Mutating a minibinder against an alpha/beta fold hydrolase

The target was an alpha/beta fold hydrolase, or possibly one domain of it.

Target sequence: MIEVVYFAHGMESGPWGSKIRLLADIATNRGLTVESPDYSHTRDGREREAQLCRLLEEDSRARLLVGSSMGGWVSCRAANQHPPVGLFLMAPAFEMPEHPSAMIPDGVPTWIIHGWDDDVVPPKQSLDRSVGHRLLLVPDGHRLGATFGELGGFFANCLDTLGAIESSPH

Starting binder sequence: MEDLEDDTEVTDKELKKFFKKIAKEQEKEGKNKDIIEFLIKLAKYFMKNHIGITAKQLRSGIFEIDNGDDIFR

In silico complex, binder last:
């Protein structure tokens, strides 16, 4: 059972942008704690990854990692080192210049939402990684600003699905 | 296509026709060629992998590719 949701915002946003506020409200309405660290001190994905990993090392709570754009890259990198209960990725930048490709870790249930009109992060990156996972393609661009209803519904489904998975201490 | 019921899975012919229409409309609007190429790739992906697309999905442009059965093992 998930106890906390960790948000990783994108390069040009902050920890409490409109997408994160929407999803945080959905999570807190379900009794979950939300953490949204501020990564704005660096544009370097590896520094953001190190920051998230340090936070996860000090946190024993079962978690869902949620990442947007570069934050999707960060979340996947951290998930490979500290496997979460699940991943929820928004227009994730699996491939970025001067960074190694991020991989979705084996055995971690993953939801991906991507605008098929995204001209910043090609939706092909998400389509190519959709086998074994859930992918929602929406008629929207990189920021997903026109499809907040679909985003919220997809996230609610993610939380409900992960809450329905019966688990014992691993 | 507009006269099909929401839950009706479209045929490959209808899928191809829809994406060809969208590609033509995007081209007339001067849209990015990469987006048009992605939509063509998406149509081929659905057909190659036998992913049924409903009339509702096609009209909305919202496509769910769900392999979540592996989550409940």
């Amino acid at each position: 059972m998930i106890e906390v949701v960790y948000f990783a915002h994108g390069m040009e946003s902050g920890p409490w942008g409109s997408k994160i506020r929407l999803l945080a409200d959905i999570a807190t309405n379900r009794g979950l704690t939300v953490e949204s660290p501020d990564y704005s001190h660096t544009r370097d994905g590896r520094e953001r990854e190190a920051q998230l990993c340090r936070l996860l090392e000090e946190d024993s709570r079962a978690r869902l990692l949620v990442g947007s754009s570069m934050g999707g890259w960060v979340s996947c990198r951290a998930a490979n080192q500290h496997p979460p209960v699940g991943l929820f990725l928004m227009a994730p930048a699996f491939e970025m210049p001067e960074h190694p490709s991020a991989m979705i870790p084996d055995g971690v249930p993953t939801w991906i939402i991507h605008g098929w009109d995204d001209d910043v992060v090609p939706p092909k990156q998400s389509l190519d990684r959709s086998v074994g996972h859930r992918l929602l393609l929406v008629p929207d661009g990189h920021r997903l600003g026109a499809t907040f209803g679909e985003l919220g519904g997809f996230f609610a489904n993610c939380l409900d699905t992960l809450g329905a998975i019966e688990s014992s201490p691993h | 296509m507009e006269d099909l019921e929401d839950d009706t899975e479209v045929t490959d012919k209808e899928l191809k026709k829809f994406f060809k229409k969208i590609a033509k409309e995007q081209e007339k609007e001067g849209k990015n060629k990469d987006i048009i190429e992605f939509l063509i790739k998406l149509a081929k992906y659905f057909m190659k992998n036998h992913i049924g697309i409903t009339a509702k999905q096609l009209r909305s442009g919202i496509f769910e590719i769900d392999n979540g059965d592996d989550i409940f093992r």

All structures and outcomes described here were computed, and none was measured by experiment.

The first trial made the binder mutation I35T, and the outcome was a predicted gain in binding. In the binder's second helix, I35 had rested against the target's D117. Threonine kept that contact, added a hydrogen bond to D117 and also reached the target's W116. A hydroxyl probably suited the neighboring carboxylate better than a purely hydrocarbon side chain did. This design became the parent, the best so far and the basis for the next trial.

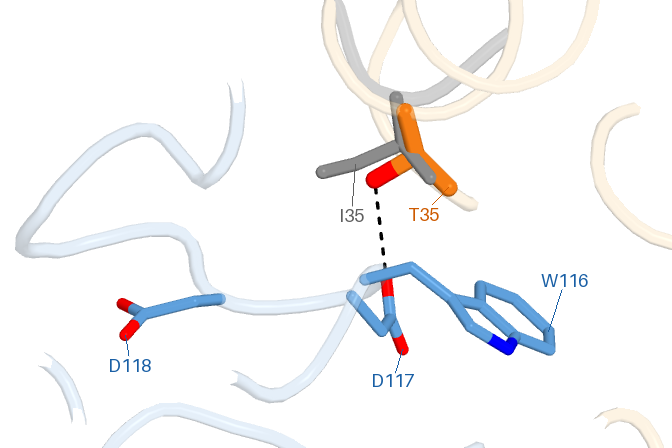
Binder mutation I35T near target W116, D117 and D118, with the old side chain gray, the new one orange and the target's residues blue. Here and below, any dashes link polar atoms that lie close in one sampled model; the text counts only contacts that most of the models share.

The binder bearing G61N, in trial 2, was predicted to stick to the target less well than the parent. This loop position kept its backbone hydrogen bond to the target's W116, and the asparagine added contacts with W116 and P139. Binder Q26 also settled against W116. These additions did not explain the loss, though glycine may have allowed a backbone shape that asparagine fitted less easily. G61 stayed.

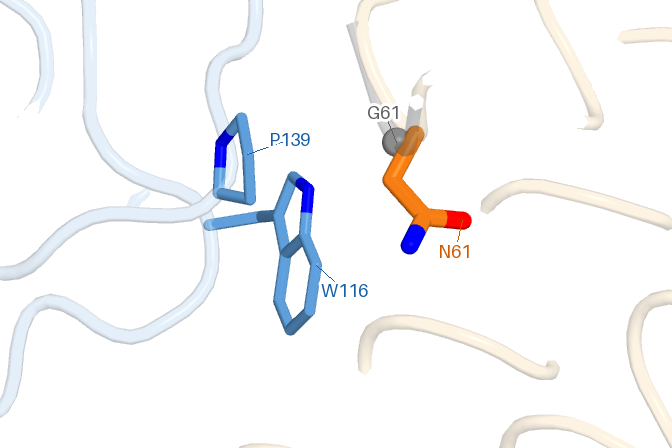
Binder mutation G61N with target W116 and P139.

In trial 3, modeling suggested that the binder retained its affinity upon F72M. Neither side chain at this loop position near the C terminus made steady contact with the target, and the parent was kept.

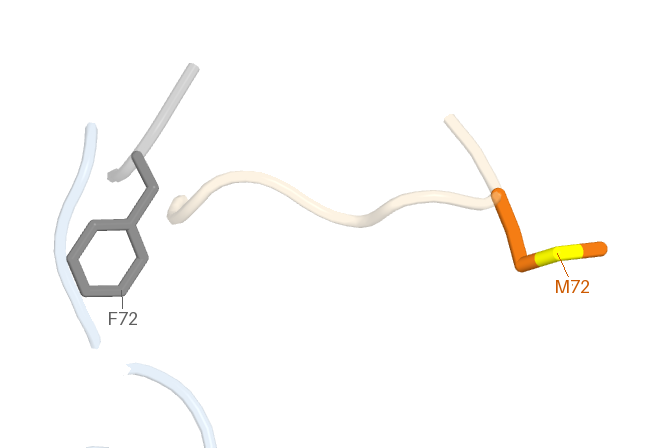
Binder mutation F72M, with the old binder laid onto the new pose and no target residue close enough to draw.

The outcome of F38W, in trial 4, was a large predicted loss of binding. From the second helix, F38 had lain against the target's W116, P123, K124, L127 and L137. Tryptophan made a hydrogen bond to the W116 backbone but lost K124 and L127. Binder T35 also lost its hold on W116 and D117, while I22 and Q26 picked up contacts there. The larger ring probably did not fit this largely hydrophobic site without displacing its neighbors. F38 stayed.

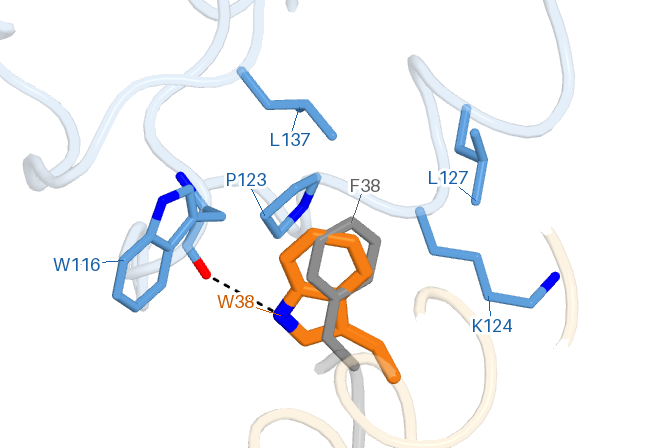
Binder mutation F38W among target W116, P123, K124, L127 and L137.

With I71M, in trial 5, the binder was expected to stick about as well as the parent. This loop position had no lasting contact with the target before or after, and the mutation was dropped.

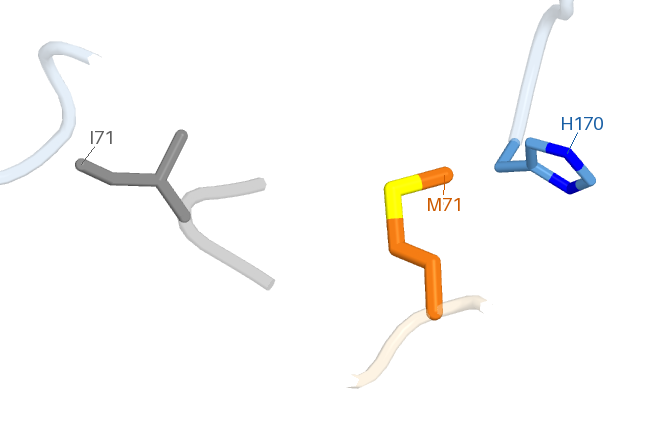
Binder mutation I71M near target H170, with the old binder laid onto the new pose.

Trial 6 combined I22L, Q26R and E64L, and modeling suggested that the binder gained affinity. In the first helix, L22 reached the target's W116, which I22 had not steadily touched, and R26 replaced a glancing contact with W116 by a salt bridge to D117. On the binder's strand, L64 lay against the target's L136 as E64 had, but offered it a nonpolar partner. Any of these could have helped, and none was tested alone. The gain came even though binder T35 lost its W116 contact and its hydrogen bond to D117. All three mutations passed into the new parent.

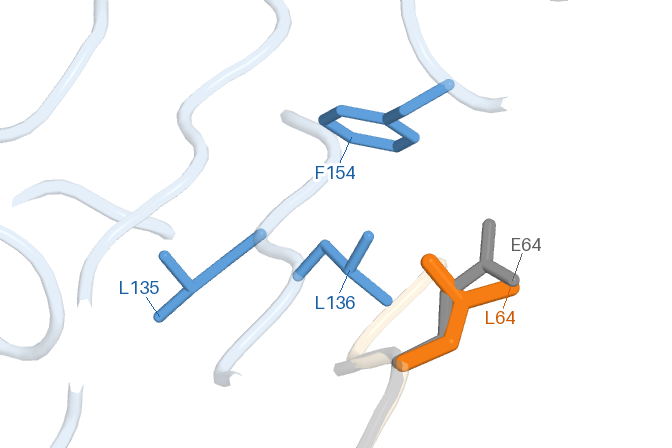
Binder mutation E64L with target L135, L136 and F154.

Trial 7 paired K13E with I62T, and the outcome was no real change in predicted binding. Position 13, in the first helix, stayed clear of the target. In the loop before the strand, I62 had touched the target's E150, whereas threonine touched L136. Elsewhere, binder G68 gained a backbone hydrogen bond with H133 and F72 met T161, while Y45 lost its hydrogen bond to S130. Neither mutation was kept.

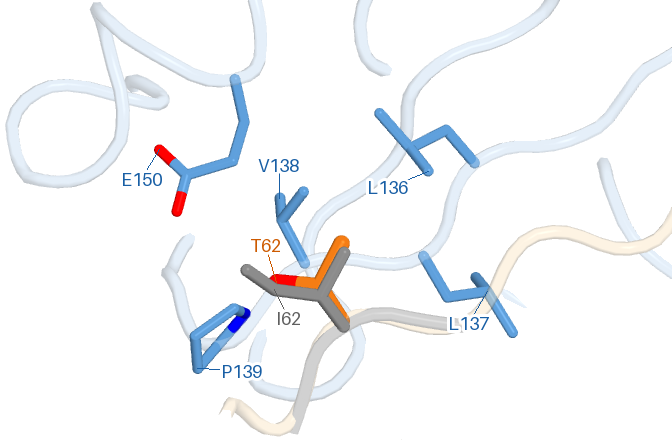
Binder mutation I62T with target L136, L137, V138, P139 and E150.

The binder bearing K41E and N67P, in trial 8, was predicted to stick better than the parent. In the second helix, K41 had placed a positive charge beside the target's K124. Glutamate turned that repulsion into a salt bridge, although it sat near the target's negative D128. In the loop after the strand, N67 had only grazed the target's G132 and H133, whereas proline nestled against both and against R134. Better charge pairing and a stiffer, closer loop were both plausible causes, and the trial could not separate them. The double mutant became the parent.

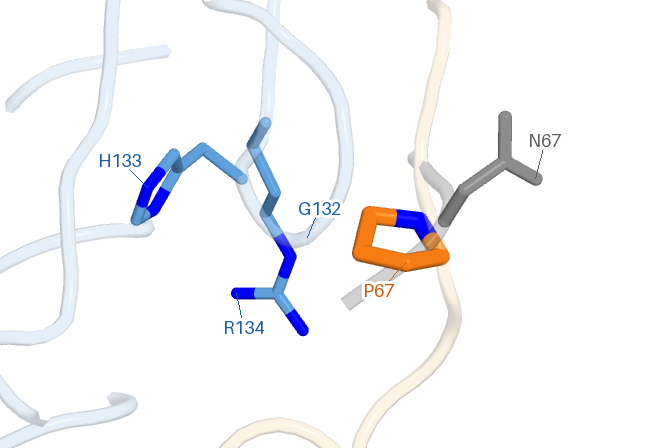
Binder mutation N67P with target G132, H133 and R134.

Upon H50R and S60T, in trial 9, the binder kept about the same modeled affinity. Loop position 50 remained away from the target, and position 60, in the third helix, only brushed the target's P139 with either side chain. The parent was unchanged.

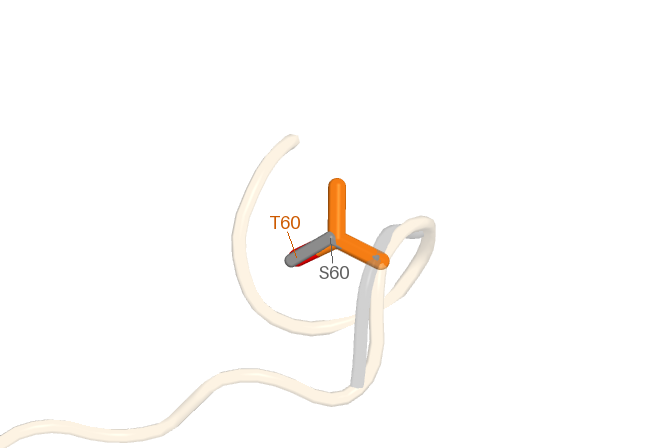
Binder mutation S60T, with no target residue close enough to draw.

Trial 10 made I62T alone, and the outcome was no real change in computed binding. In this parent I62 touched the target's L136 and E150, and threonine kept only L136. Taken with trial 7, this suggested that the E150 contact contributed little. I62 stayed.

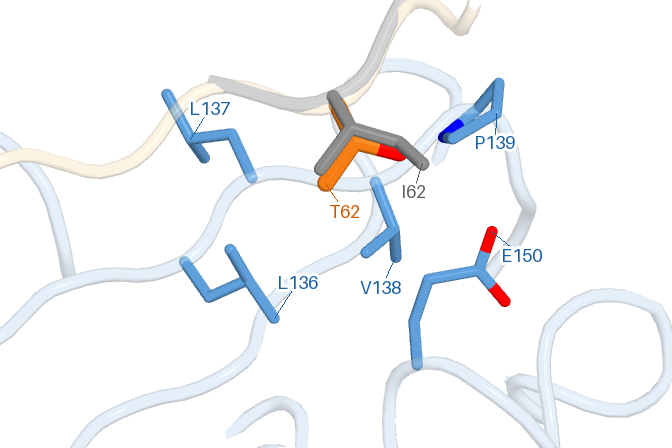
Binder mutation I62T with target L136, L137, V138, P139 and E150.

The binder bearing R59K, in trial 11, was predicted to hold the target as well as the parent did. Neither basic side chain engaged the target from this spot in the third helix. Binder F72 gained a contact with R134, to no evident benefit, and the mutation was not kept.

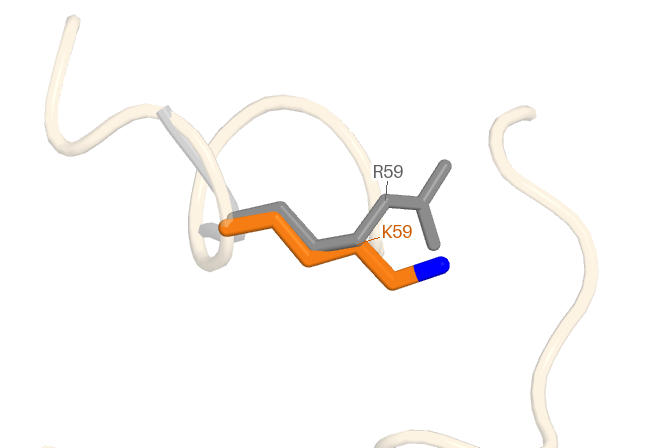
Binder mutation R59K, with no target residue close enough to draw.

Trial 12 combined L42F, I65L and P67A, and modeling suggested that the binder lost a great deal of affinity. In the second helix, L42 had touched the target's L127 and L137, but phenylalanine kept only L137. On the strand, L65 preserved the backbone hydrogen bond with the target's L135 but lost the side-chain contact. A67 gave up proline's fit against G132, H133 and R134, making a backbone hydrogen bond with H133 instead. Binder T35 also slipped off D117. Poorer packing was the likely cause, but no single mutation could be blamed. All three were discarded.

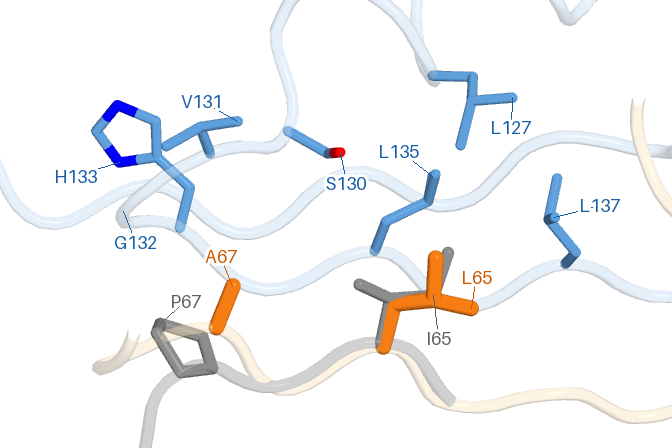
Binder mutations I65L and P67A with target L127, S130, V131, G132, H133, L135 and L137.

The outcome of L39A, in trial 13, was a predicted loss of binding. From the second helix, L39 had pressed against the target's W116, which alanine was too short to reach. Binder F38 also lost L137 and K31 lost its salt bridge to D119, although R26 drew closer to W116 and D117. The leucine probably both covered the tryptophan and steadied the surrounding interface, and it was retained.

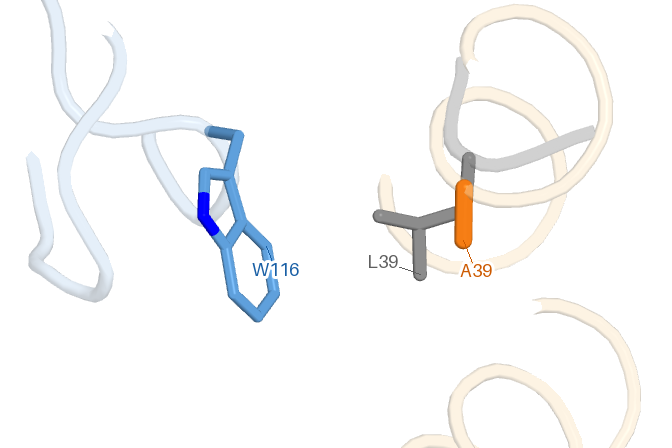
Binder mutation L39A beside target W116.

With Y45H, G61N and F72I, in trial 14, the binder was expected to stick less well than the parent. H45, in the second helix, touched the target's L127 as tyrosine had, and N61 made the same contacts as in trial 2. F72, free of the target in trial 3, lay in this parent against P109, W111, T161, L162 and I165, and isoleucine lost that whole patch. Binder K31 lost its salt bridges to D117 and D119, and E41 its close packing with K124, while R26 and T35 gained contacts around W116 and D117. Because G61N had been unfavorable alone, the loss could not be pinned on F72I. None of the three was kept.

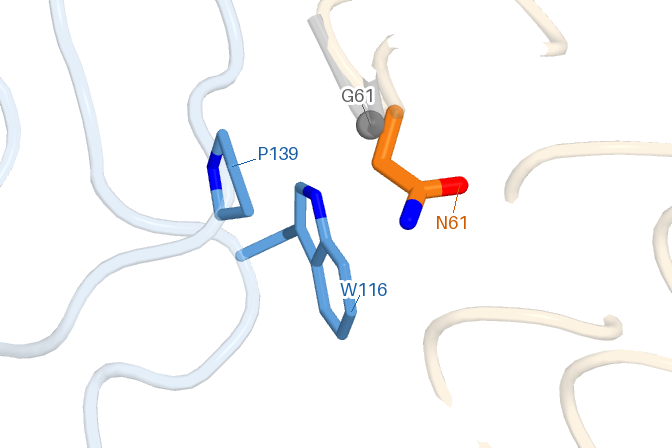
Binder mutation G61N with target W116 and P139.

In trial 15, modeling suggested that the binder retained its affinity upon E14Q. This position in the first helix made no steady contact in either form, so its charge apparently mattered little. The parent stood.

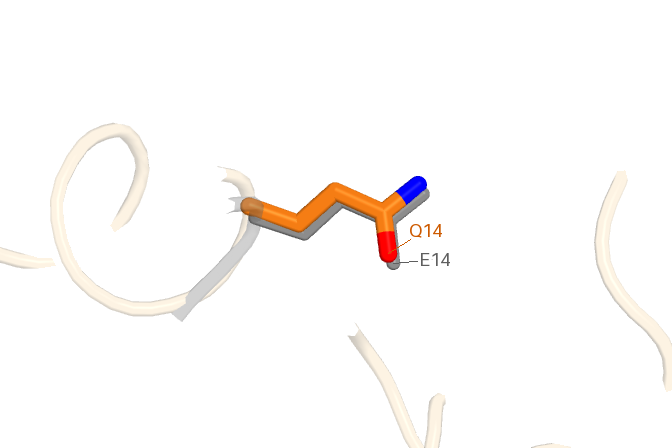
Binder mutation E14Q, with no target residue close enough to draw.

The best design overall was the one from trial 8, carrying I22L, Q26R, I35T, K41E, E64L and N67P. It was predicted to bind far better than the starting design, and its interface was modeled with confidence.

Final binder sequence: MEDLEDDTEVTDKELKKFFKKLAKEREKEGKNKDTIEFLIELAKYFMKNHIGITAKQLRSGIFLIDPGDDIFR

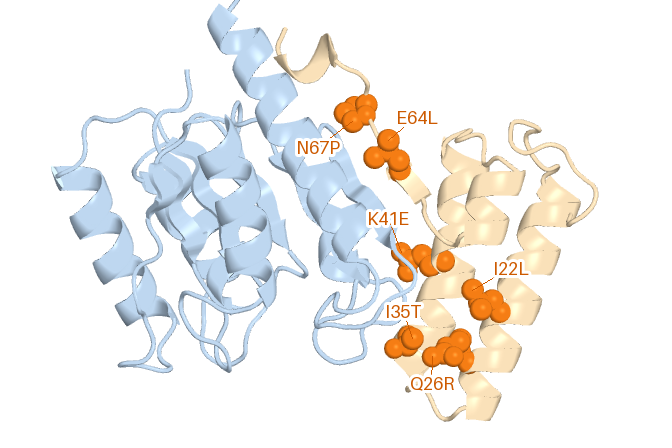
The final complex, with the target pale blue, the binder pale orange and the side chains that differ from the start as orange spheres.

The predictions favored a closely fitted hydrophobic core over the target's W116, L127 and L137, supplied by binder L22, F38, L39, L42 and F63. Beside it, they favored a strand paired with the target's backbone at L135 and L137, with nonpolar L64 and I65, glycine at 61 before it and proline at 67 after it. The preferred designs answered the surrounding charges with R26, K31 and a small polar T35 near the target's D117 and D119, E41 opposite K124, and D66 and D69 opposite R134. Support for L22, R26, E41, L64 and P67 came only from combined mutations, and K31, F63, D66 and D69 were never varied.

The predictions argued against tryptophan at binder position 38, alanine at 39 and asparagine at 61. Less certainly, they argued against a positive charge at 41, changing L42, I65 and P67 together, and giving up the aromatic ring at 72 once it had found a hydrophobic patch. Mutations at positions that stayed clear of the target made no real predicted difference.